Fitting a minibinder to a WbuC cupin

A surface that mixes charges, exposed strand backbone and hydrophobic patches poses a chemical problem: a binder has to cover the greasy parts while finding partners for the polar groups it buries. The site on this WbuC cupin domain protein from Rhodospirillales offered all three.

Target sequence: MRTIDSRELADLTAAAAERPRRRLNINLHQDAADSVQRMVIAFEPETYIRPHRHPAQFETFILLRGRGTLLSFADDGRVETLVELAEDRVRVVEIPPGTWHSLVSRAEGTLVVEVKPGPYQPTAEADFAAWAPPEGHKDTDRCRDWMAQCTIGERYTHRA

Starting binder, 87 residues: MTEELKKKARELLEKIKDMSREEQVEELKKFLSELTEEKAAEAIQFMQNNPVYPKNSPHFNQIAMQIVQEEAAEELGLDPSYVYNPI

Folding the sequences together gives this model.
Amino acid sequence: MRTIDSRELADLTAAAAERPRRRLNINLHQDAADSVQRMVIAFEPETYIRPHRHPAQFETFILLRGRGTLLSFADDGRVETLVELAEDRVRVVEIPPGTWHSLVSRAEGTLVVEVKPGPYQPTAEADFAAWAPPEGHKDTDRCRDWMAQCTIGERYTHRA
Amino acid sequence: MTEELKKKARELLEKIKDMSREEQVEELKKFLSELTEEKAAEAIQFMQNNPVYPKNSPHFNQIAMQIVQEEAAEELGLDPSYVYNPI
Repeated sequence: MRTIDSRELADLTAAAAERPRRRLNINLHQDAADSVQRMVIAFEPETYIRPHRHPAQFETFILLRGRGTLLSFADDGRVETLVELAEDRVRVVEIPPGTWHSLVSRAEGTLVVEVKPGPYQPTAEADFAAWAPPEGHKDTDRCRDWMAQCTIGERYTHRA
Repeated sequence: MTEELKKKARELLEKIKDMSREEQVEELKKFLSELTEEKAAEAIQFMQNNPVYPKNSPHFNQIAMQIVQEEAAEELGLDPSYVYNPI
């Protein structure tokens, strides 16, 4: 039996806040080949999650602490859905396979549980949104900030 | 992932367990640099999911390992997504 107690969650949050990417996770699955991936993810408001899709995998998120916005996008980058994850709003959301999506933290110390089919697979470049800046790009903060305030029907606009 | 690569990854974890973070990063870089990029990604995930210590808190070992792996991957120019599972 594996458990993750409040001290371990606090350690995860504190460690994540110190990383350049402001995120870390604890995996509950034992092997990348496991048929079900389960993890606890800590991420911060500064964290940039590049919009992407999983062609064959659903993805369930369960809010443990904090607040977030889950976004979905059309193939052309237009915002289709905005889901507010919070104790008093949506606590559980499931993303269908093939859906372009991203996630923005709305509070320091946000924690979610993620469940998706295995085995583990790296995301192919074609499955990152071409309109979204890659991680490490000078525009990632601007894109993240846009995702934090965008409305349904908008597209991300590049600056020249 | 081959059983031979798994064995080598476990041996690495045992070797570095009492080293400083800087020393752990250097040893991990040596290990990963000898692998193809695909094999490096597999080894990274395996080591996160197969903690060696501490005996009472395997999740804490995953945290420390991810930090070491992030630093090693950055210094080698590897895709950081190998360290972090996609959301």

Structures and binding outcomes alike were computed, not measured. Each design was made from the best so far, called the reference, and compared with it. Substituted residues belong to the binder, and the partners they touch belong to the target.

The first design was I63F + Y82W. Ile63, in helix 4, rested against Asp11, Leu12 and Ile26, while Tyr82 in the tail grazed Tyr120. Predicted affinity fell. The binder could not be placed reliably, so crowding by the larger rings was only a guess.

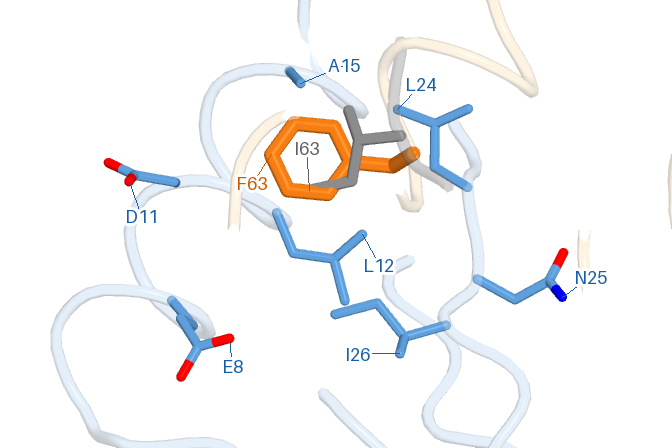
I63F near target Asp11, Leu12 and Ile26, with the old side chain gray, the new one orange and target residues blue. Dashes in these pictures mark polar contacts in a single prediction; the description keeps to bonds found in a majority of the models.

N50Y + Q66E changed two amides. Asn50, in a loop, hydrogen-bonded to the Gln30 backbone; Gln66, in helix 4, lay against Leu24 and Asn25 and bonded to the latter's backbone. The design ranked far worse, with no trustworthy pose. Glutamate lacks glutamine's hydrogen-bond donor and tyrosine is much bulkier than asparagine, so either could have disturbed the backbone pairing.

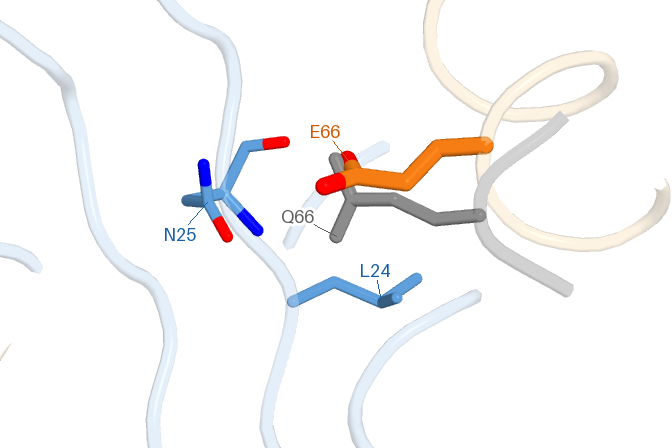
Q66E beside target Leu24 and Asn25.

Q45I + N49S altered helix 3, where Gln45 touched Ala32 and Tyr120, and Asn49 bonded to Asn27 and leaned on Gln30. This design was predicted to bind more tightly and became the reference. Ile45 added contact with Asp31, while Ser49 kept the Asn27 bond and gained one to the His29 backbone. Isoleucine plausibly suited the nonpolar alanine and tyrosine ring, and a short hydroxyl the polar spot beside them, though neither was tested alone.

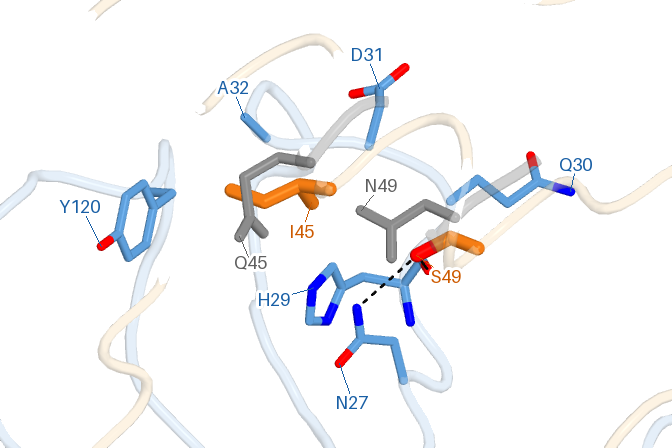
Q45I and N49S among target Asn27, His29, Gln30, Asp31, Ala32 and Tyr120.

In E70F + Y84L, helix 4's Glu70 had formed a salt bridge with Arg19. The tail's Tyr84, in the new reference, bonded to Asn27 and His29 and touched Tyr120. Predicted affinity fell sharply, and the pose was uncertain. Neither replacement side chain can form hydrogen bonds, a likely cost at such polar positions.

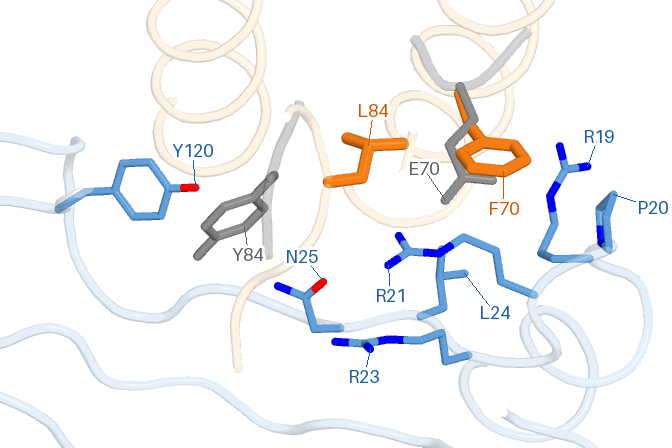
E70F and Y84L, with target residues including Arg19, Asn25 and Tyr120.

R10E + Q62N paired Arg10 in helix 1, which had no steady partner, with Gln62 in helix 4, which touched Ile26 and bonded to the Asn27 backbone. It ranked worse. Asn62 kept those contacts, but the binder's His59 lost hold of Glu8. The shorter amide may have shifted the helix, although the charge reversal could also have mattered.

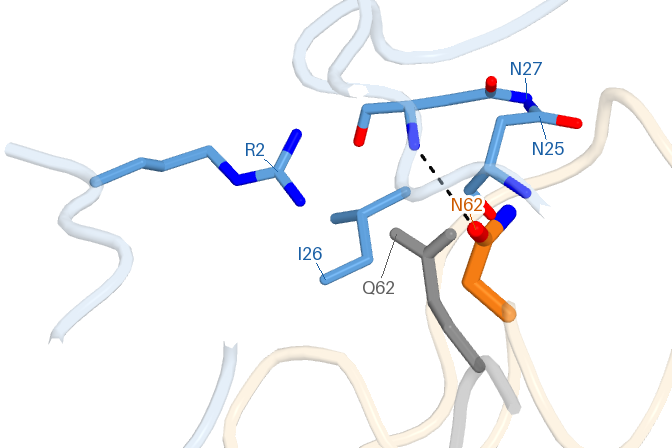
Q62N near target Asn25, Ile26 and Asn27.

S49Q + P86N replaced Ser49, bonded to Asn27 and His29, and the tail's Pro86, which sat on Met39 and bonded through its backbone to Lys116. The pair was expected to hurt binding. Gln49 moved toward Ala32 and Tyr120, while Asn86 touched Met39 and Tyr120 but lost Lys116. New contacts elsewhere apparently did not repay the lost hydrogen bonds.

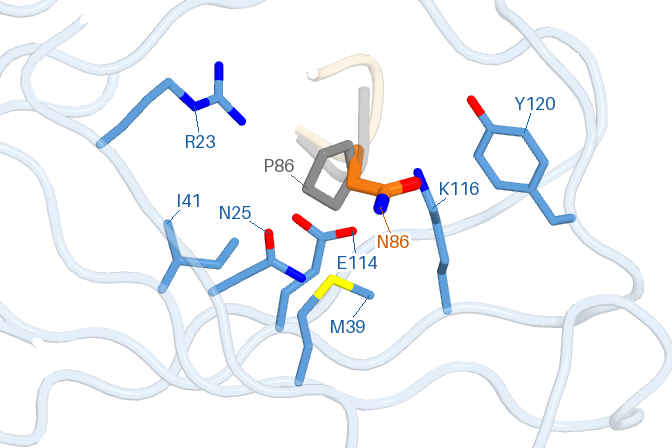
P86N near target Met39, Lys116 and Tyr120.

Q62L + Q66S exchanged the helix 4 glutamines that bonded to the backbone at Asn27 and Asn25. Binding was predicted to be much weaker, and no dependable pose emerged. Leucine cannot make such a bond, and serine was probably too short to reach.

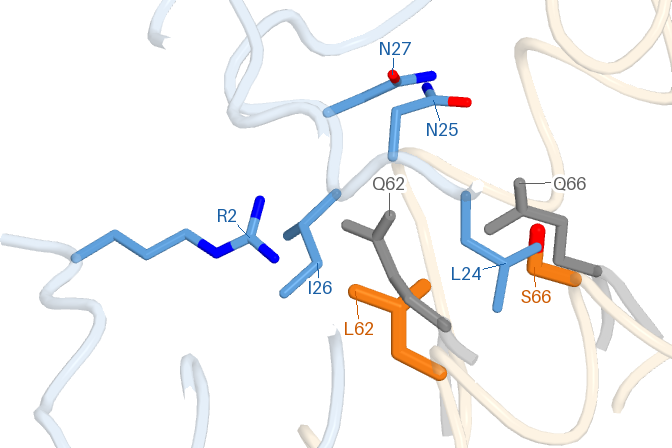
Q62L and Q66S along target Leu24, Asn25, Ile26 and Asn27.

L32I + H59A came next. Leu32 in helix 2 had no lasting contact, whereas His59 in helix 4 bonded to Arg2, Glu8 and the Thr3 backbone and touched Ile4 and Ile26. Predicted affinity rose, making this the reference. Ala59 merely rested against Glu8 and Ile26, so the contacts did not explain the gain. Alanine may have steadied the helix, or Ile32 may have helped the fold.

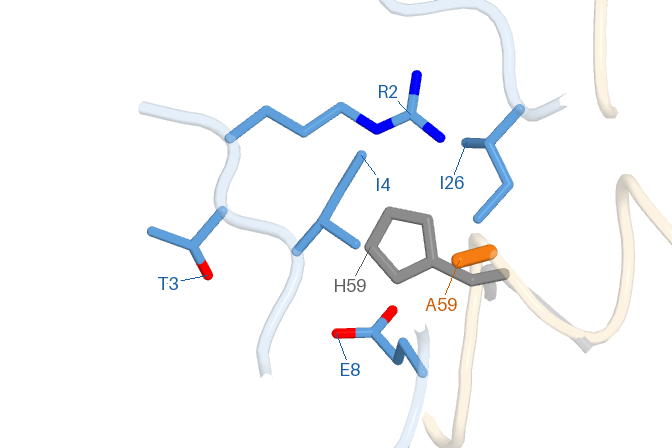
H59A near target Arg2, Thr3, Ile4, Glu8 and Ile26.

F46L + E74T involved Phe46 in helix 3, which lay against Asp31, and Glu74 in helix 4, which had no regular partner. The design ranked far worse. Neither new residue held a contact. Leucine perhaps lacked the ring's reach, and threonine may have weakened the helix.

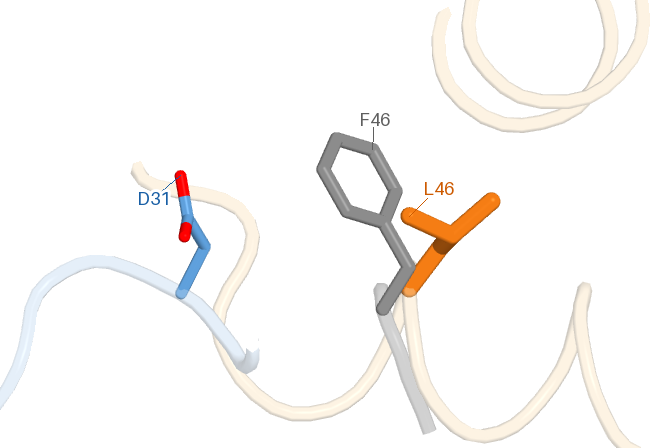
F46L beside target Asp31.

F46L + E70M combined the same change at Phe46 with replacement of Glu70, the salt-bridge partner of Arg19. It was predicted to impair binding severely. Leu46 only brushed Gln30, Met70 skimmed Arg19, Arg21 and Leu24, and the binder's Gln66 lost its packing against Asn25. Both uncharged replacements of Glu70 accompanied large losses, suggesting the charge mattered, though F46L had also appeared in a large loss without them.

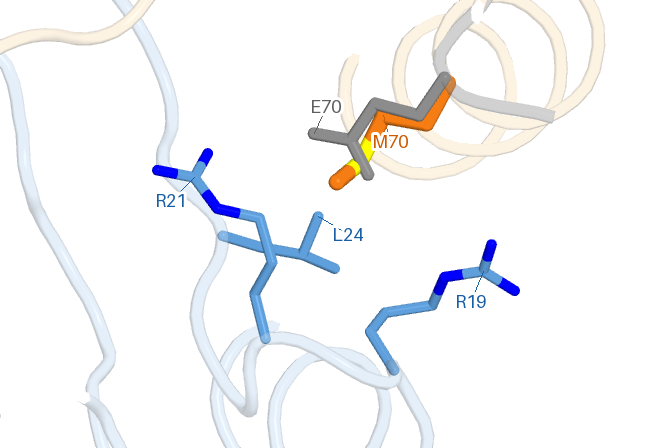
E70M near target Arg19, Arg21 and Leu24.

P86K + I87Y changed the tail's tip. Pro86 met Met39 and Lys116, and Ile87 nestled among Arg23, Ile41 and Ile49, its backbone bonded to His52 and His54. Predicted affinity dropped steeply. Both new residues made only glancing contact with Lys116, and the binder's Tyr84 and Asn85 let go of Tyr120. Tyrosine may have been too large for the pocket, and lysine unwelcome beside another lysine.

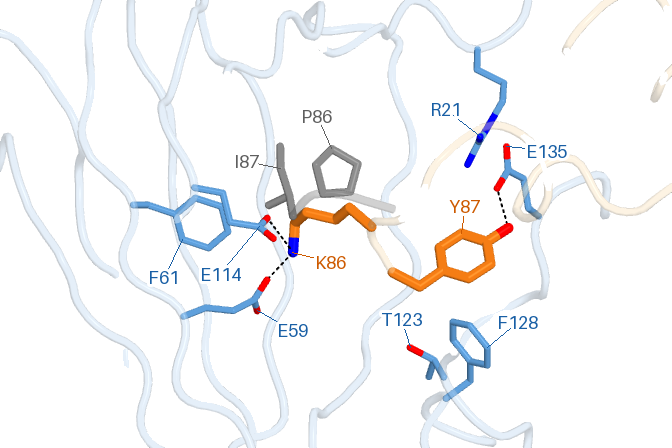
P86K and I87Y near target Glu59, Phe61, Glu114 and Phe128, with the old binder laid onto the new pose.

K6R + F60Q addressed Lys6 in helix 1, which had no stable contact, and Phe60 in helix 4, which just reached Asp11. The design ranked far better and became the reference. Arg6 formed a salt bridge with Asp31, and Gln60 hydrogen-bonded to Asp11. Each gave a target carboxylate a polar partner, a plausible reason for the gain, though their shares could not be separated.

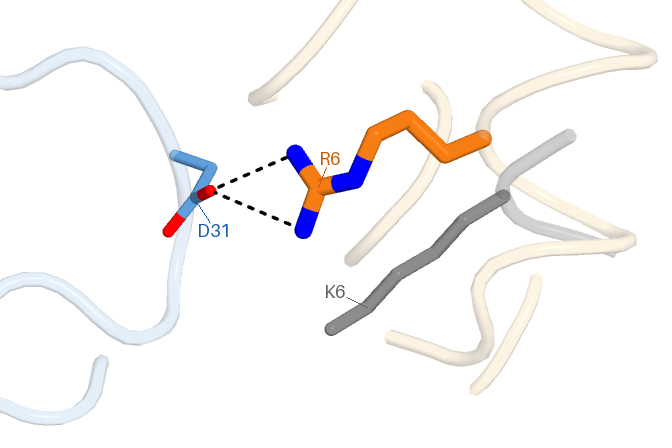
K6R beside target Asp31.

In Q48M + Q62N, helix 3's Gln48 had bonded to Asn25, and Gln62 had lain against Ile26 and Asn27, bonding to the latter's backbone. Binding was predicted to weaken. Met48 barely met Asn25 and Asn27, while Asn62 kept its bond but no longer packed against Asn27. The binder's Phe46, Ser49 and Asn50 also lost contacts, suggesting that helix 3 had slipped.

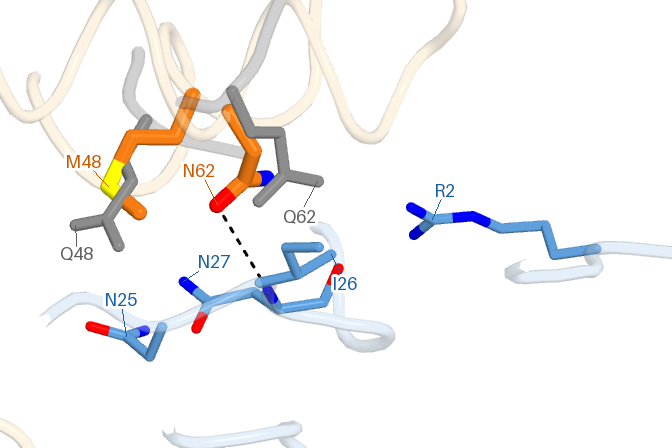
Q48M and Q62N near target Asn25, Ile26 and Asn27.

Q62N + P80V shortened Gln62 at Ile26 and Asn27 and replaced the tail's Pro80, which rested on Arg21. It ranked worse. Val80 kept that contact, and Asn62 kept its backbone bond but lost packing against Asn27. Despite contacts gained elsewhere, the shorter amide or a looser tail may have carried a cost.

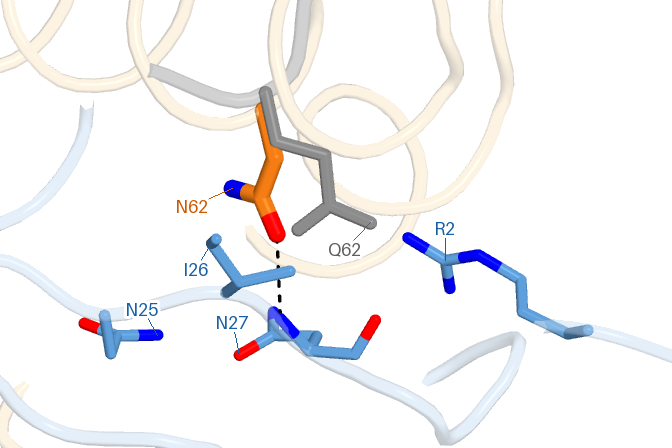
Q62N with target Arg2, Asn25, Ile26 and Asn27.

T2S + Q62N joined the same change opposite Ile26 and Asn27 to one at Thr2, an N-terminal residue with no steady partner. Predicted affinity fell a long way. Ser2 stayed clear of the target, Asn62 behaved as before, and the binder's Ser49 lost its bond to Asn27. These modest changes did not account for the size of the drop.

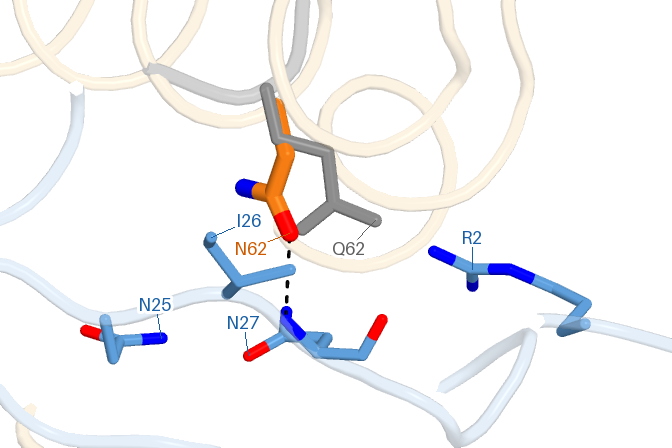
Q62N opposite target Asn25, Ile26 and Asn27.

L13M + Q62N altered Leu13 in helix 1, which made no regular contact, along with Gln62 at Ile26 and Asn27. The combination was predicted to impair binding. Met13 found no partner, Asn62 again kept its bond, and the binder's Phe46 left Asp31. Every design with Q62N ranked lower whatever accompanied it, suggesting that glutamine's extra length mattered.

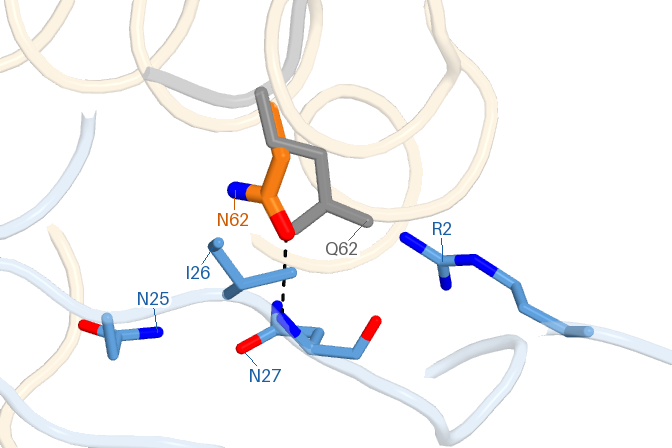
Q62N beside target Ile26 and Asn27.

Q48M + K55N replaced Gln48, bonded to Asn25, and Lys55, a loop residue without a steady partner. This design was predicted to bind more weakly. Asn55 made no lasting contact, and Met48 only grazed Asn25 and Asn27. The binder's Phe46, Ser49 and Asn50 lost the same contacts as in the earlier Q48M design, hinting that the amide helped position helix 3.

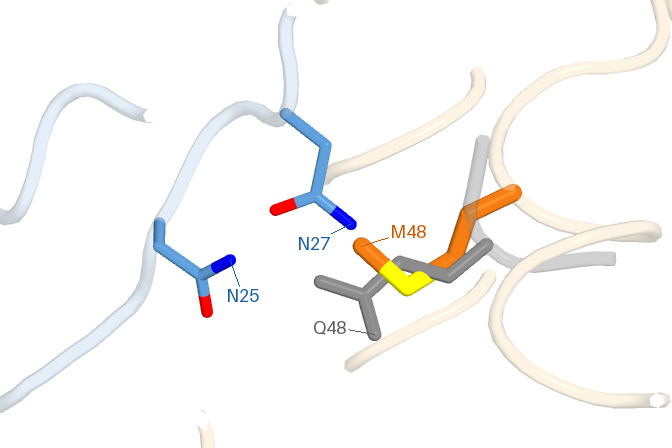
Q48M near target Asn25 and Asn27.

The best design carried K6R + L32I + Q45I + N49S + H59A + F60Q. It ranked far better than the start, and its interface was predicted with confidence.

Final sequence: MTEELRKKARELLEKIKDMSREEQVEELKKFISELTEEKAAEAIIFMQSNPVYPKNSPAQNQIAMQIVQEEAAEELGLDPSYVYNPI

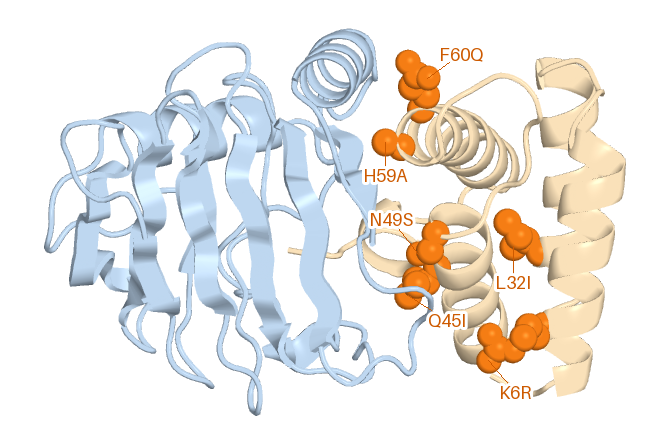
The final complex, with the target pale blue, the binder pale orange and side chains that differ from the start as orange spheres.

The predictions favored a binder that satisfied the target's polar groups with side chains of suitable length. Glutamines at binder positions 48, 62 and 66 met the strand from Leu24 to Asn27, and Ser49 and Asn50 continued the hydrogen bonding toward Gln30. On the flanks, the binder's Arg6 and Gln60 paired with target Asp31 and Asp11, while its Glu70 and Glu71 met Arg19.

For nonpolar contact, the predictions favored the binder's Ile45 against target Ala32 and Tyr120, Phe46 at Asp31, a small Ala59 and Ile63 near Leu12, with the Pro86 and Ile87 tail tucked beside Met39 and Ile41. With the caveat that all substitutions came in pairs, they argued against shortening the glutamines or replacing their amides, removing the charge at position 70 or the rings at 46 and 84, and enlarging the side chains at 49, 63 or the tail's tip.